The starting design is an 84-residue helical minibinder, modelled against the protein with UniProt accession Q9YDZ1. Every structure and binding outcome here comes from prediction, with nothing measured.

Target sequence: MVQGLPGEFEDYLYRVIASLYRYAERLVVVDYPSSPTRRSIDLIVSLPGSRVVLIKAIYDASLISKKEVEELSAVANSLGVSAVIIAERMGREDLLTGVVYDRYGVNMVNLETFENFVSGREEVYVTRYKDIYTVSISSEKLREKRLEKGLSLGHLAYMLKTSRKSIYEYERGVMSPSVEKAEKLVDILGEEILEPIDILTSPRKPVSKRDFDKPEEALVGEKLLELGFKVSHAKRTVVDLVAGRSGEEGVGSRIMIVVKRSREGRERMMSRIMKGVKMGSILSSSLYAVVNREEKSLIKDIDYTKTIVKDVREFINDVSRGRVEENEE

Starting binder: SPEAIERIMEAIRIVIAAFERQEQGRLEEAMEKYREAVRILEEVLEKVLPRIDSEEERRVIEMLRTAIETYLEFVEQLEKQLGE

In silico complex, binder last:
């Protein structure tokens, strides 16, 4: 009987929380659904510099599926925030400190790497791409330092025991050198050629798909798309729909929506609303509950100062009015 | 199927237009748009119903039935308002 697996999931999540508590300005735990392998987001943190990050934290990343990661990626993209997976291994392979991995277009690092990055203790330069490790190089600095040393593309290629084409591609940013080649480049040209990786960038392959269970979700999502929002439907977190669009400084409006799920009782829906309020707070967004008349009885005891309750028609008309008012100015 | 999804989305956009007509007080136009959306959803339902083979297809059918019922209730409410 494997009794330690659930405890190991919670132990690892607590390790990540304890580590990040020291560096985060704010931290929100997203513990819904209750199963760690079935939820797309475990934590949301606000880091110095107003950087909001959605975090999936799991000891062995092979235990999360493509669907969970795609939802994490889509939600982050729609909200205009970063996403990262924090894990110690991927199946039989341990994650190396100082290396960025890829899991379905989302950056993945071990906890030590993440701590070193956010604390400013160490930069990250190495990516695992498929089966090779490559080093991030500044194309501009590479060319500058080569020219300062009076080296032609061919001469540098000879020194690295590589092709002139490879050096040319490094300088154009088309290709990244292997660790071996990068070590030689640094020996010749100096460490200034290294380019730190920002592990907190937006996901590379955001998935935008109309994946809804109820017509209310489709109506809301379609209207928000029409109004210029990026929209993601979510099944593996506390909210059912997230939407965002750019503002003056890259962050404009964010909308988060809960609808009643199939066979969901009062207790679960109230729990999701309460957790969704916390998620919205760190994202500077109010939570909307889009419910019909019968469903309102399930949520009568919510804090209406923190959750905006609308039926579908009211919601759609209200967001249309906001857009009309903005355009009339 | 992609065709079924696109027909459903067409009905969704018609319902959004119905909401707009209703907000403007154009109740007869709103009612006709709700009926048009229902006709489209009924067509999709008829095509999907004989092919029930998975849990996912059962969810789509339940969603379609719920939507049709809801929009017919909207029509019924508007009919009462117009009769007054």
């Amino acid at each position: 009987m494997v009794q330690g697996l659930p405890g190991e999931f919670e132990d690892y999540l607590y390790r990540v929380i304890a580590s990040l508590y020291r560096y985060a300005e704010r931290l929100v735990v997203v513990d819904y659904p209750s199963s760690p392998t079935r939820r797309s987001i475990d934590l949301i943190v606000s880091l110095p510099g107003s950087r909001v990050v959605l975090i999936k934290a799991i000891y062995d990343a092979s235990l999360i599926s493509k669907k969970e990661v795609e939802e994490l990626s889509a939600v982050a993209n729609s909200l205009g925030v970063s996403a990262v997976i924090i894990a110690e291994r991927m199946g039989r392979e341990d994650l190396l400190t100082g290396v960025v991995y890829d899991r379905y277009g989302v950056n993945m690092v071990n906890l030590e790497t993440f701590e070193n990055f956010v604390s400013g203790r160490e930069e990250v330069y190495v990516t695992r791409y498929k089966d090779i490790y490559t080093v991030s190089i500044s194309s501009e600095k590479l060319r500058e330092k080569r020219l300062e040393k009076g080296l032609s593309l061919g001469h540098l290629a000879y020194m690295l025991k590589t092709s002139r084409k490879s050096i040319y591609e490094y300088e154009r940013g088309v290709m990244s050198p292997s660790v071996e080649k990068a070590e030689k480049l640094v020996d010749i040209l100096g460490e200034e050629i290294l380019e730190p990786i920002d592990i907190l960038t937006s996901p590379r392959k955001p998935v935008s798909k109309r994946d809804f269970d109820k017509p209310e979700e489709a109506l809301v999502g379609e209207k928000l798309l029409e109004l210029g929002f990026k929209v993601s439907h979510a099944k593996r977190t506390v909210v059912d729909l997230v939407a965002g669009r750019s503002g003056e400084e890259g962050v404009g409006s964010r909308i988060m929506i809960v609808v009643k799920r199939s066979r969901e009782g009062r207790e679960r829906m109230m729990s999701r609303i309460m957790k969704g309020v916390k998620m919205g707070s760190i994202l500077s967004s109010s939570l909307y509950a889009v419910v019909n008349r019968e469903e309102k009885s399930l949520i009568k005891d919510i804090d209406y100062t923190k959750t905006i309750v609308k039926d579908v028609r009211e919601f759609i008309n209200d967001v249309s009015r906001g857009r009309v008012e903005e355009n009339e100015e | 199927s992609p065709e079924a999804i696109e027909r459903i989305m067409e009905a969704i956009r018609i319902v959004i237009a119905a909401f707009e007509r209703q907000e403007q007080g154009r109740l007869e136009e709103a009612m006709e748009k709700y009926r048009e959306a229902v006709r489209i959803l009924e067509e999709v339902l008829e095509k999907v119903l004989p092919r029930i083979d998975s849990e996912e297809e059962r969810r789509v059918i339940e969603m379609l039935r719920t939507a049709i019922e809801t929009y017919l209730e909207f029509v019924e409410q508007l009919e009462k308002q117009l009769g007054e």

Binder helix 1 supplies most of the interface. Its M9, I12, V15, I16 and F19 cover a target surface that includes F212, L219, E222 and I316, while its R13, E20 and E23 form salt bridges with target E222, K223 and R321, respectively. From helix 3, M63 and A67 meet the target stretch from F212 to P215. Each variant is compared with the parent, meaning the best design so far.

## T70I

Q: Binder T70, on helix 3, has no consistent contact with the target. What does isoleucine do there?

A: The predicted effect is strongly negative, and the parent stays. The variant cannot be placed reliably on the target, so there are no contacts to explain the loss.

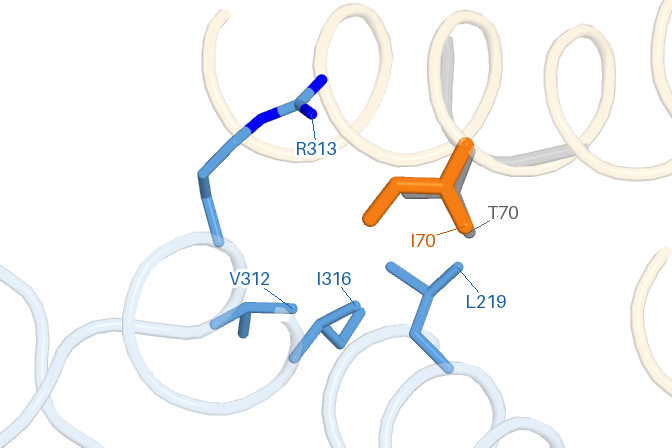
T70I near target L219, V312, R313 and I316, with the parent overlaid on the variant's pose, the old side chain gray, the new one orange and target residues blue. The close-ups each come from a single predicted structure, whose polar contacts are dashed; some don't hold up in repeat predictions, and the text doesn't count them.

## T70L

Q: What if the same unengaged threonine becomes leucine?

A: This is a large predicted gain, and the variant becomes the parent. L70 rests against target P215 and E216. Binder T66 also reaches P215 and binder E23 adds a salt bridge to target R313, while M63 leaves target K214. Threonine and isoleucine both branch next to the backbone, so leucine, which branches farther out, probably suits the helix better and extends its nonpolar tip to the proline ring.

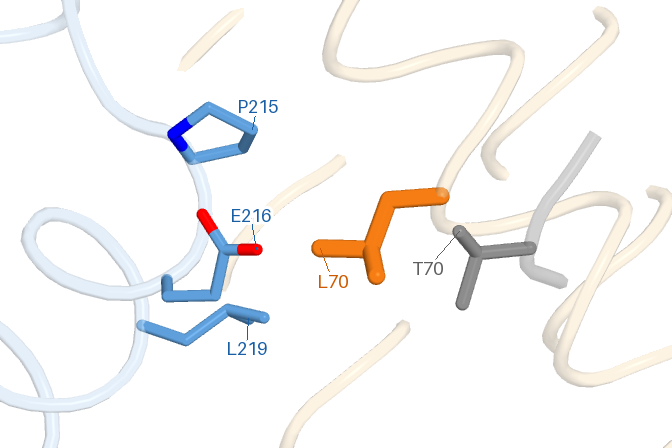
T70L with target P215, E216 and L219.

## I16R and Y34E

Q: Binder I16, on helix 1, lies against target E222 and K223, and Y34, on helix 2, only grazes target R313. How do arginine at 16 and glutamate at 34 fare together?

A: The pair is heavily disfavored by the calculation and is dropped. No dependable binding arrangement emerges. Charge may be costly at either site, but the two effects cannot be separated.

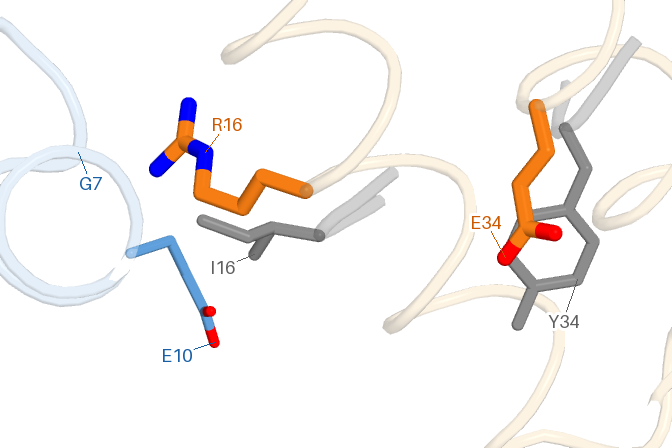
I16R and Y34E, with the parent overlaid on the variant's pose and target G7 and E10 drawn.

## E20W

Q: On helix 1, binder E20 forms a salt bridge with target K223. What happens with tryptophan in its place?

A: Predicted binding is essentially unchanged, so the parent keeps E20. W20 leans on target N317 and R321, binder I16 reaches target I316, and F19 gains a backbone hydrogen bond to N317. The salt bridge goes, as do binder E23's hydrogen bond to N317 and contacts with target R210 and A218. The gains and losses seem to cancel.

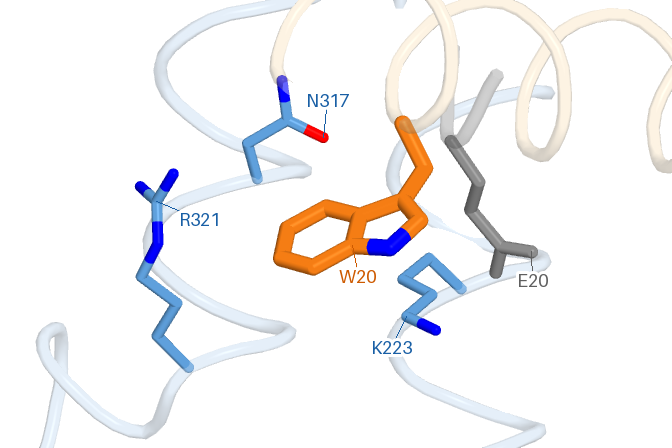
E20W with target K223, N317 and R321.

## I16D

Q: What does aspartate do in place of binder I16, which touches target E222 and K223?

A: It is predicted to impair binding severely, leaving the parent as it is. The binder finds no convincing placement. Although both target residues are charged, their carbon stems offer nonpolar surface. A short acid would probably cover that poorly and could repel E222.

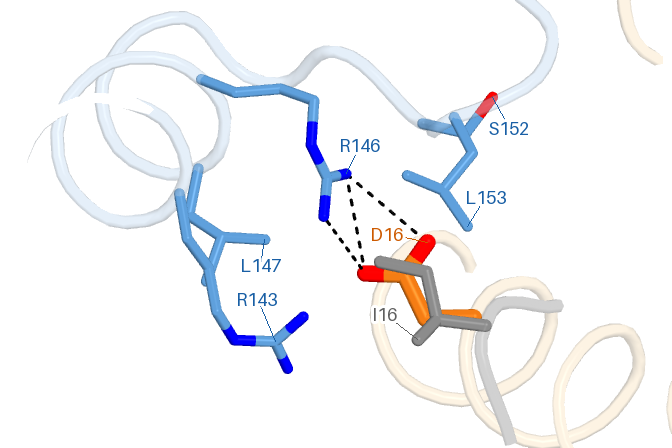
I16D, with the parent overlaid on the variant's pose and target R143, R146, L147, S152 and L153 drawn.

## I16L and A17R

Q: Binder I16 sits against target E222 and K223, while its neighbor A17 has no steady partner. What comes of making them leucine and arginine, respectively?

A: The combination is predicted to improve binding, and both replacements carry forward. L16 keeps the old contacts and adds target L219 and I316. R17 forms a salt bridge with target E226, though it also comes near the positive K223. Fuller nonpolar contact, the new charge pair or both could be responsible.

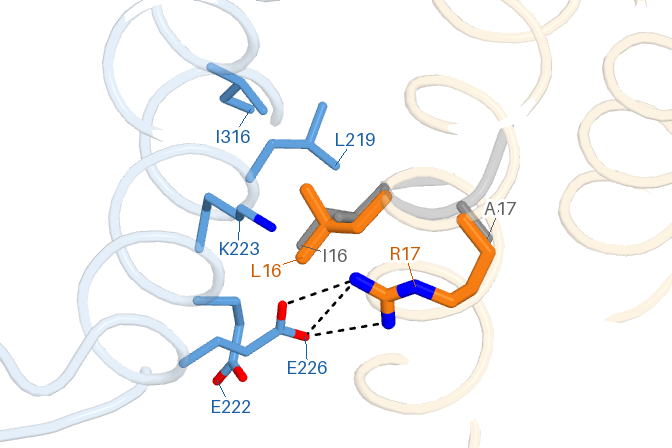
I16L and A17R with target L219, E222, K223, E226 and I316.

## L70K

Q: Binder L70 touches target P215 and E216. How does lysine compare?

A: The result is a large predicted loss, and leucine stays. Lysine could in principle pair with E216, but no trustworthy complex appears. Nonpolar contact with the proline probably matters more here than an opposite charge.

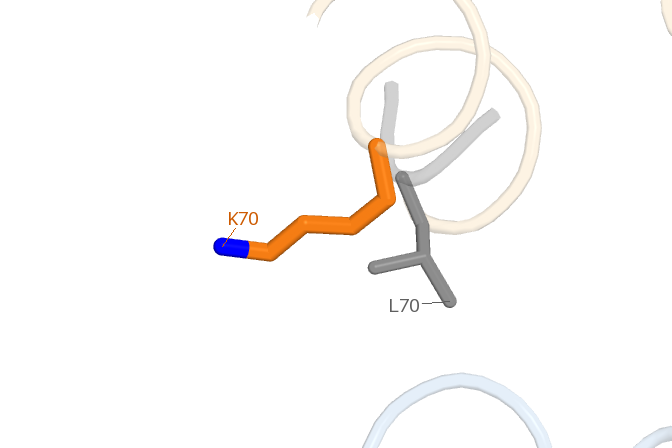
L70K, with the parent overlaid on the variant's pose and no target residue near enough to draw.

## T66F

Q: One helical turn from L70, binder T66 also meets target P215. What does phenylalanine change?

A: The calculation strongly disfavors it, so the parent stands. F66 touches target K214 as well as P215, and binder E56 pairs with target K209. However, L70 loses target E216, the bridges from binder E20 to K223 and from E23 to R321 break, and binder R59 approaches the like-charged target K67. The bulky ring may shift the whole binder, disturbing contacts far from the replacement.

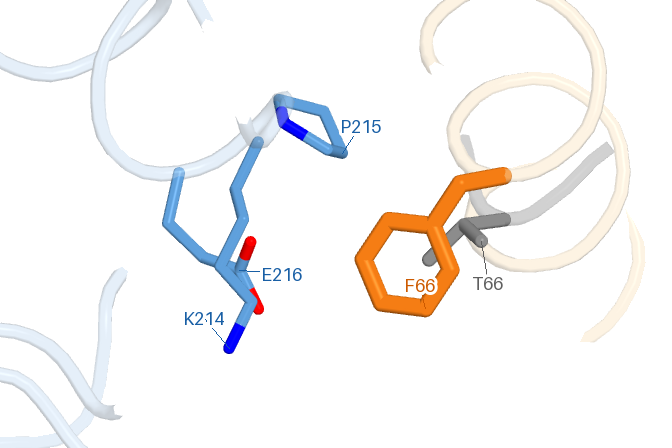
T66F with target K214, P215 and E216.

## R17A and A67T

Q: Binder R17 pairs with target E226 near K223, and A67, on helix 3, rests on target P215. What if 17 returns to alanine while 67 becomes threonine?

A: Together they are predicted to impair binding greatly, and neither is kept. The binder's position becomes uncertain. Alanine cannot make the salt bridge, and threonine may crowd P215. Earlier parents dock with A17, which casts suspicion on T67, but this variant isolates neither.

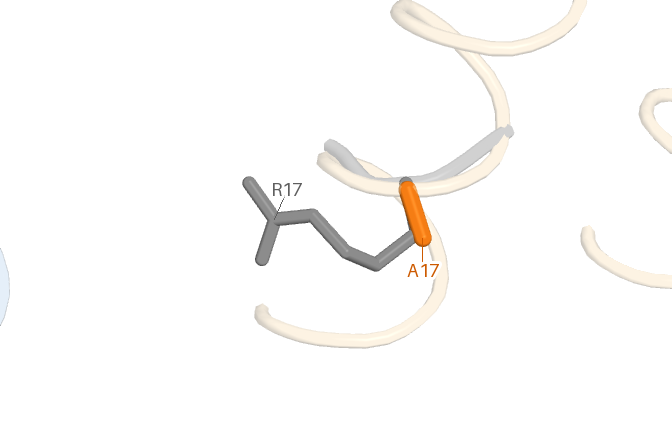
R17A, with the parent overlaid on the variant's pose and no target residue near enough to draw.

## F74Q

Q: Binder F74, on helix 3, just brushes target V312. What is the effect of glutamine?

A: The predicted effect is sharply negative, and F74 remains. No reliable docking is found. So light a contact hardly explains this, but the ring may also support the binder's own helices or shield the interface edge from water.

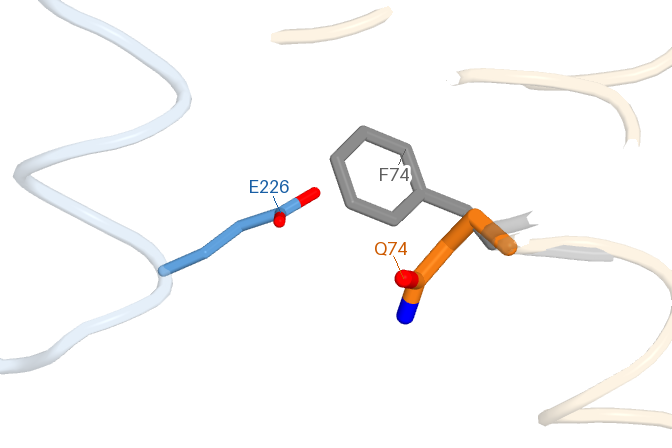
F74Q, with the parent overlaid on the variant's pose and target E226 drawn.

## T66S

Q: Binder T66 lies against target P215. What about serine, which has one methyl group fewer?

A: Serine is slightly favored by the calculation, making this variant the parent. S66 still touches P215, and binder F19 loses contact with target L219. The contacts offer no clear reason, though a preference for a small residue here would also fit the phenylalanine result.

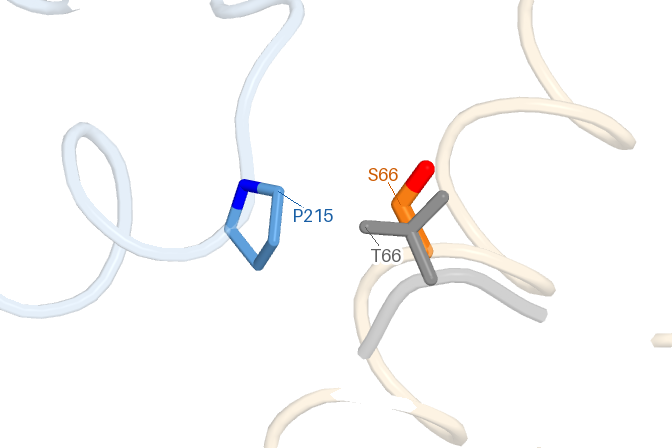
T66S with target P215.

## I12Y and Q22E

Q: On helix 1, binder I12 contacts target A218, L219 and E222, and Q22 lies along target R313. How do tyrosine at 12 and glutamate at 22 perform?

A: They bring a large predicted loss and are not retained. Y12 touches target F212, P215 and A218 and hydrogen-bonds to the F212 backbone, while E22 forms a salt bridge with R313. Binder I5, E6 and I8 gain contacts too. Yet position 12 gives up L219 and E222, and binder R13, F19 and E23 each lose an interaction. Helix 1 may be trading central contacts for peripheral ones, though neither replacement can be blamed alone.

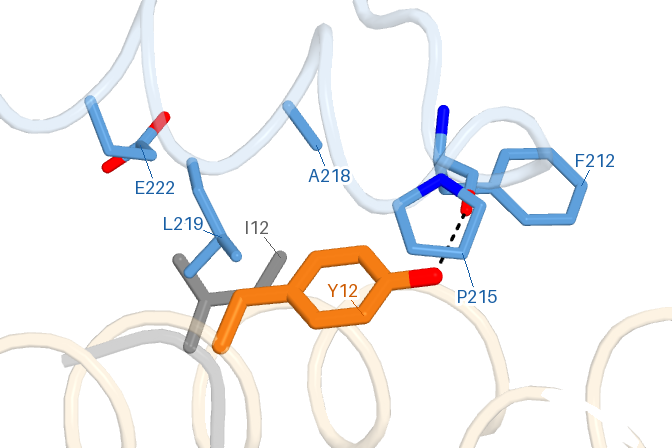
I12Y with target F212, P215, A218, L219 and E222.

## F74L

Q: In the current parent, binder F74 sits against target V312. What happens with leucine, another nonpolar residue?

A: It is predicted to impair binding substantially, so phenylalanine stays. L74 makes no lasting target contact and L70 loses target E216, despite gains elsewhere that include a bridge from binder E73 to target R293. Taken with glutamine, this suggests that the ring's size and shape matter.

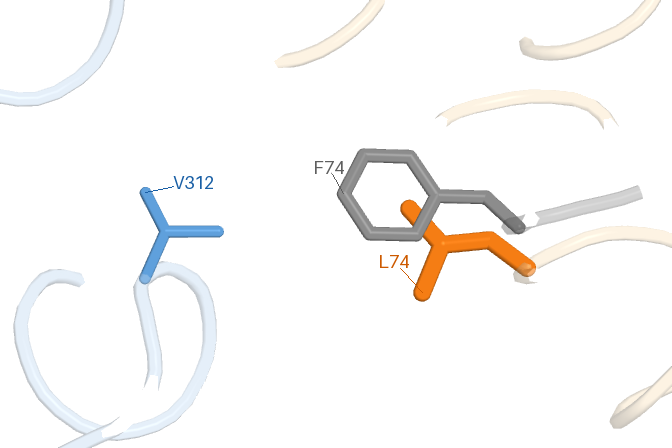
F74L with target V312.

## L16H

Q: Binder L16 lies among target L219, E222, K223 and I316. How does histidine fare there?

A: It is strongly disfavored by the calculation, and the parent is unchanged. The model cannot place this variant with confidence. A polar ring probably suits this site poorly, in line with the aspartate and arginine variants.

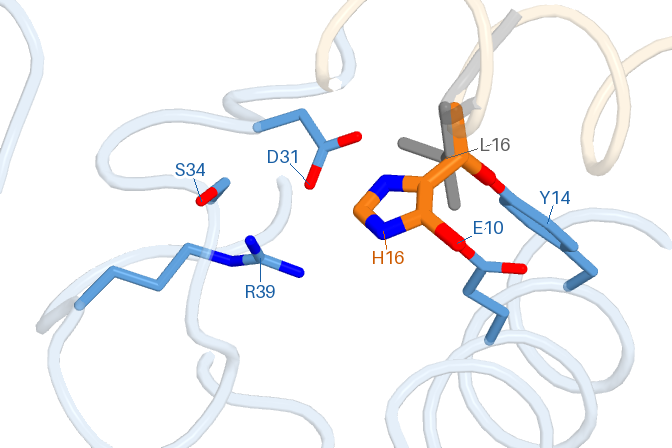
L16H, with the parent overlaid on the variant's pose and target E10, Y14, D31, S34 and R39 drawn.

## What the predictions favor

The best design of the series carries I16L, A17R, T66S and T70L. It has a confidently modelled interface and is predicted to bind far better than the start.

Final binder: SPEAIERIMEAIRIVLRAFERQEQGRLEEAMEKYREAVRILEEVLEKVLPRIDSEEERRVIEMLRSAIELYLEFVEQLEKQLGE

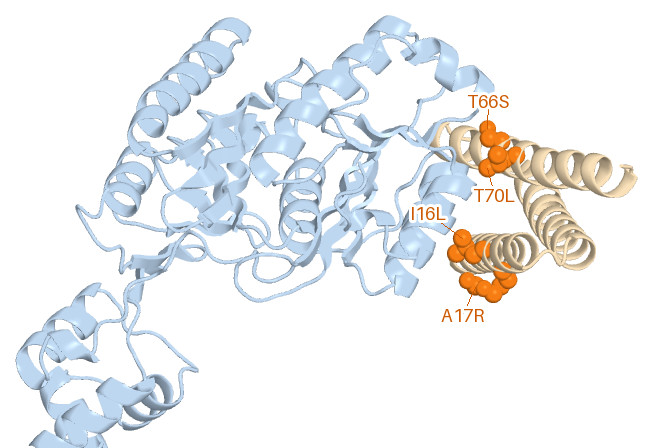
The whole final complex, with the target pale blue, the binder pale orange and side chains that differ from the start as orange spheres.

The predictions favor a nonpolar stripe on binder helix 1, made of M9, I12, V15, L16 and F19, over the target surface around L219, E222 and I316. Position 16 does best with an aliphatic side chain, and every variant with a charged or polar residue there fares badly. Charges fit alongside the stripe, where binder R13, R17 and E20 pair with target E222, E226 and K223, and E23 pairs with R313 and R321. Position 20 also tolerates tryptophan.

On helix 3, the calculation prefers small residues at 66 and 67 against target P215, leucine at 70 over P215 and E216, and phenylalanine at 74 beside V312. It argues against a bulky ring at 66, isoleucine or lysine at 70, and glutamine or leucine at 74. It also disfavors variants that add contacts at the rim while giving up established ones along helix 1.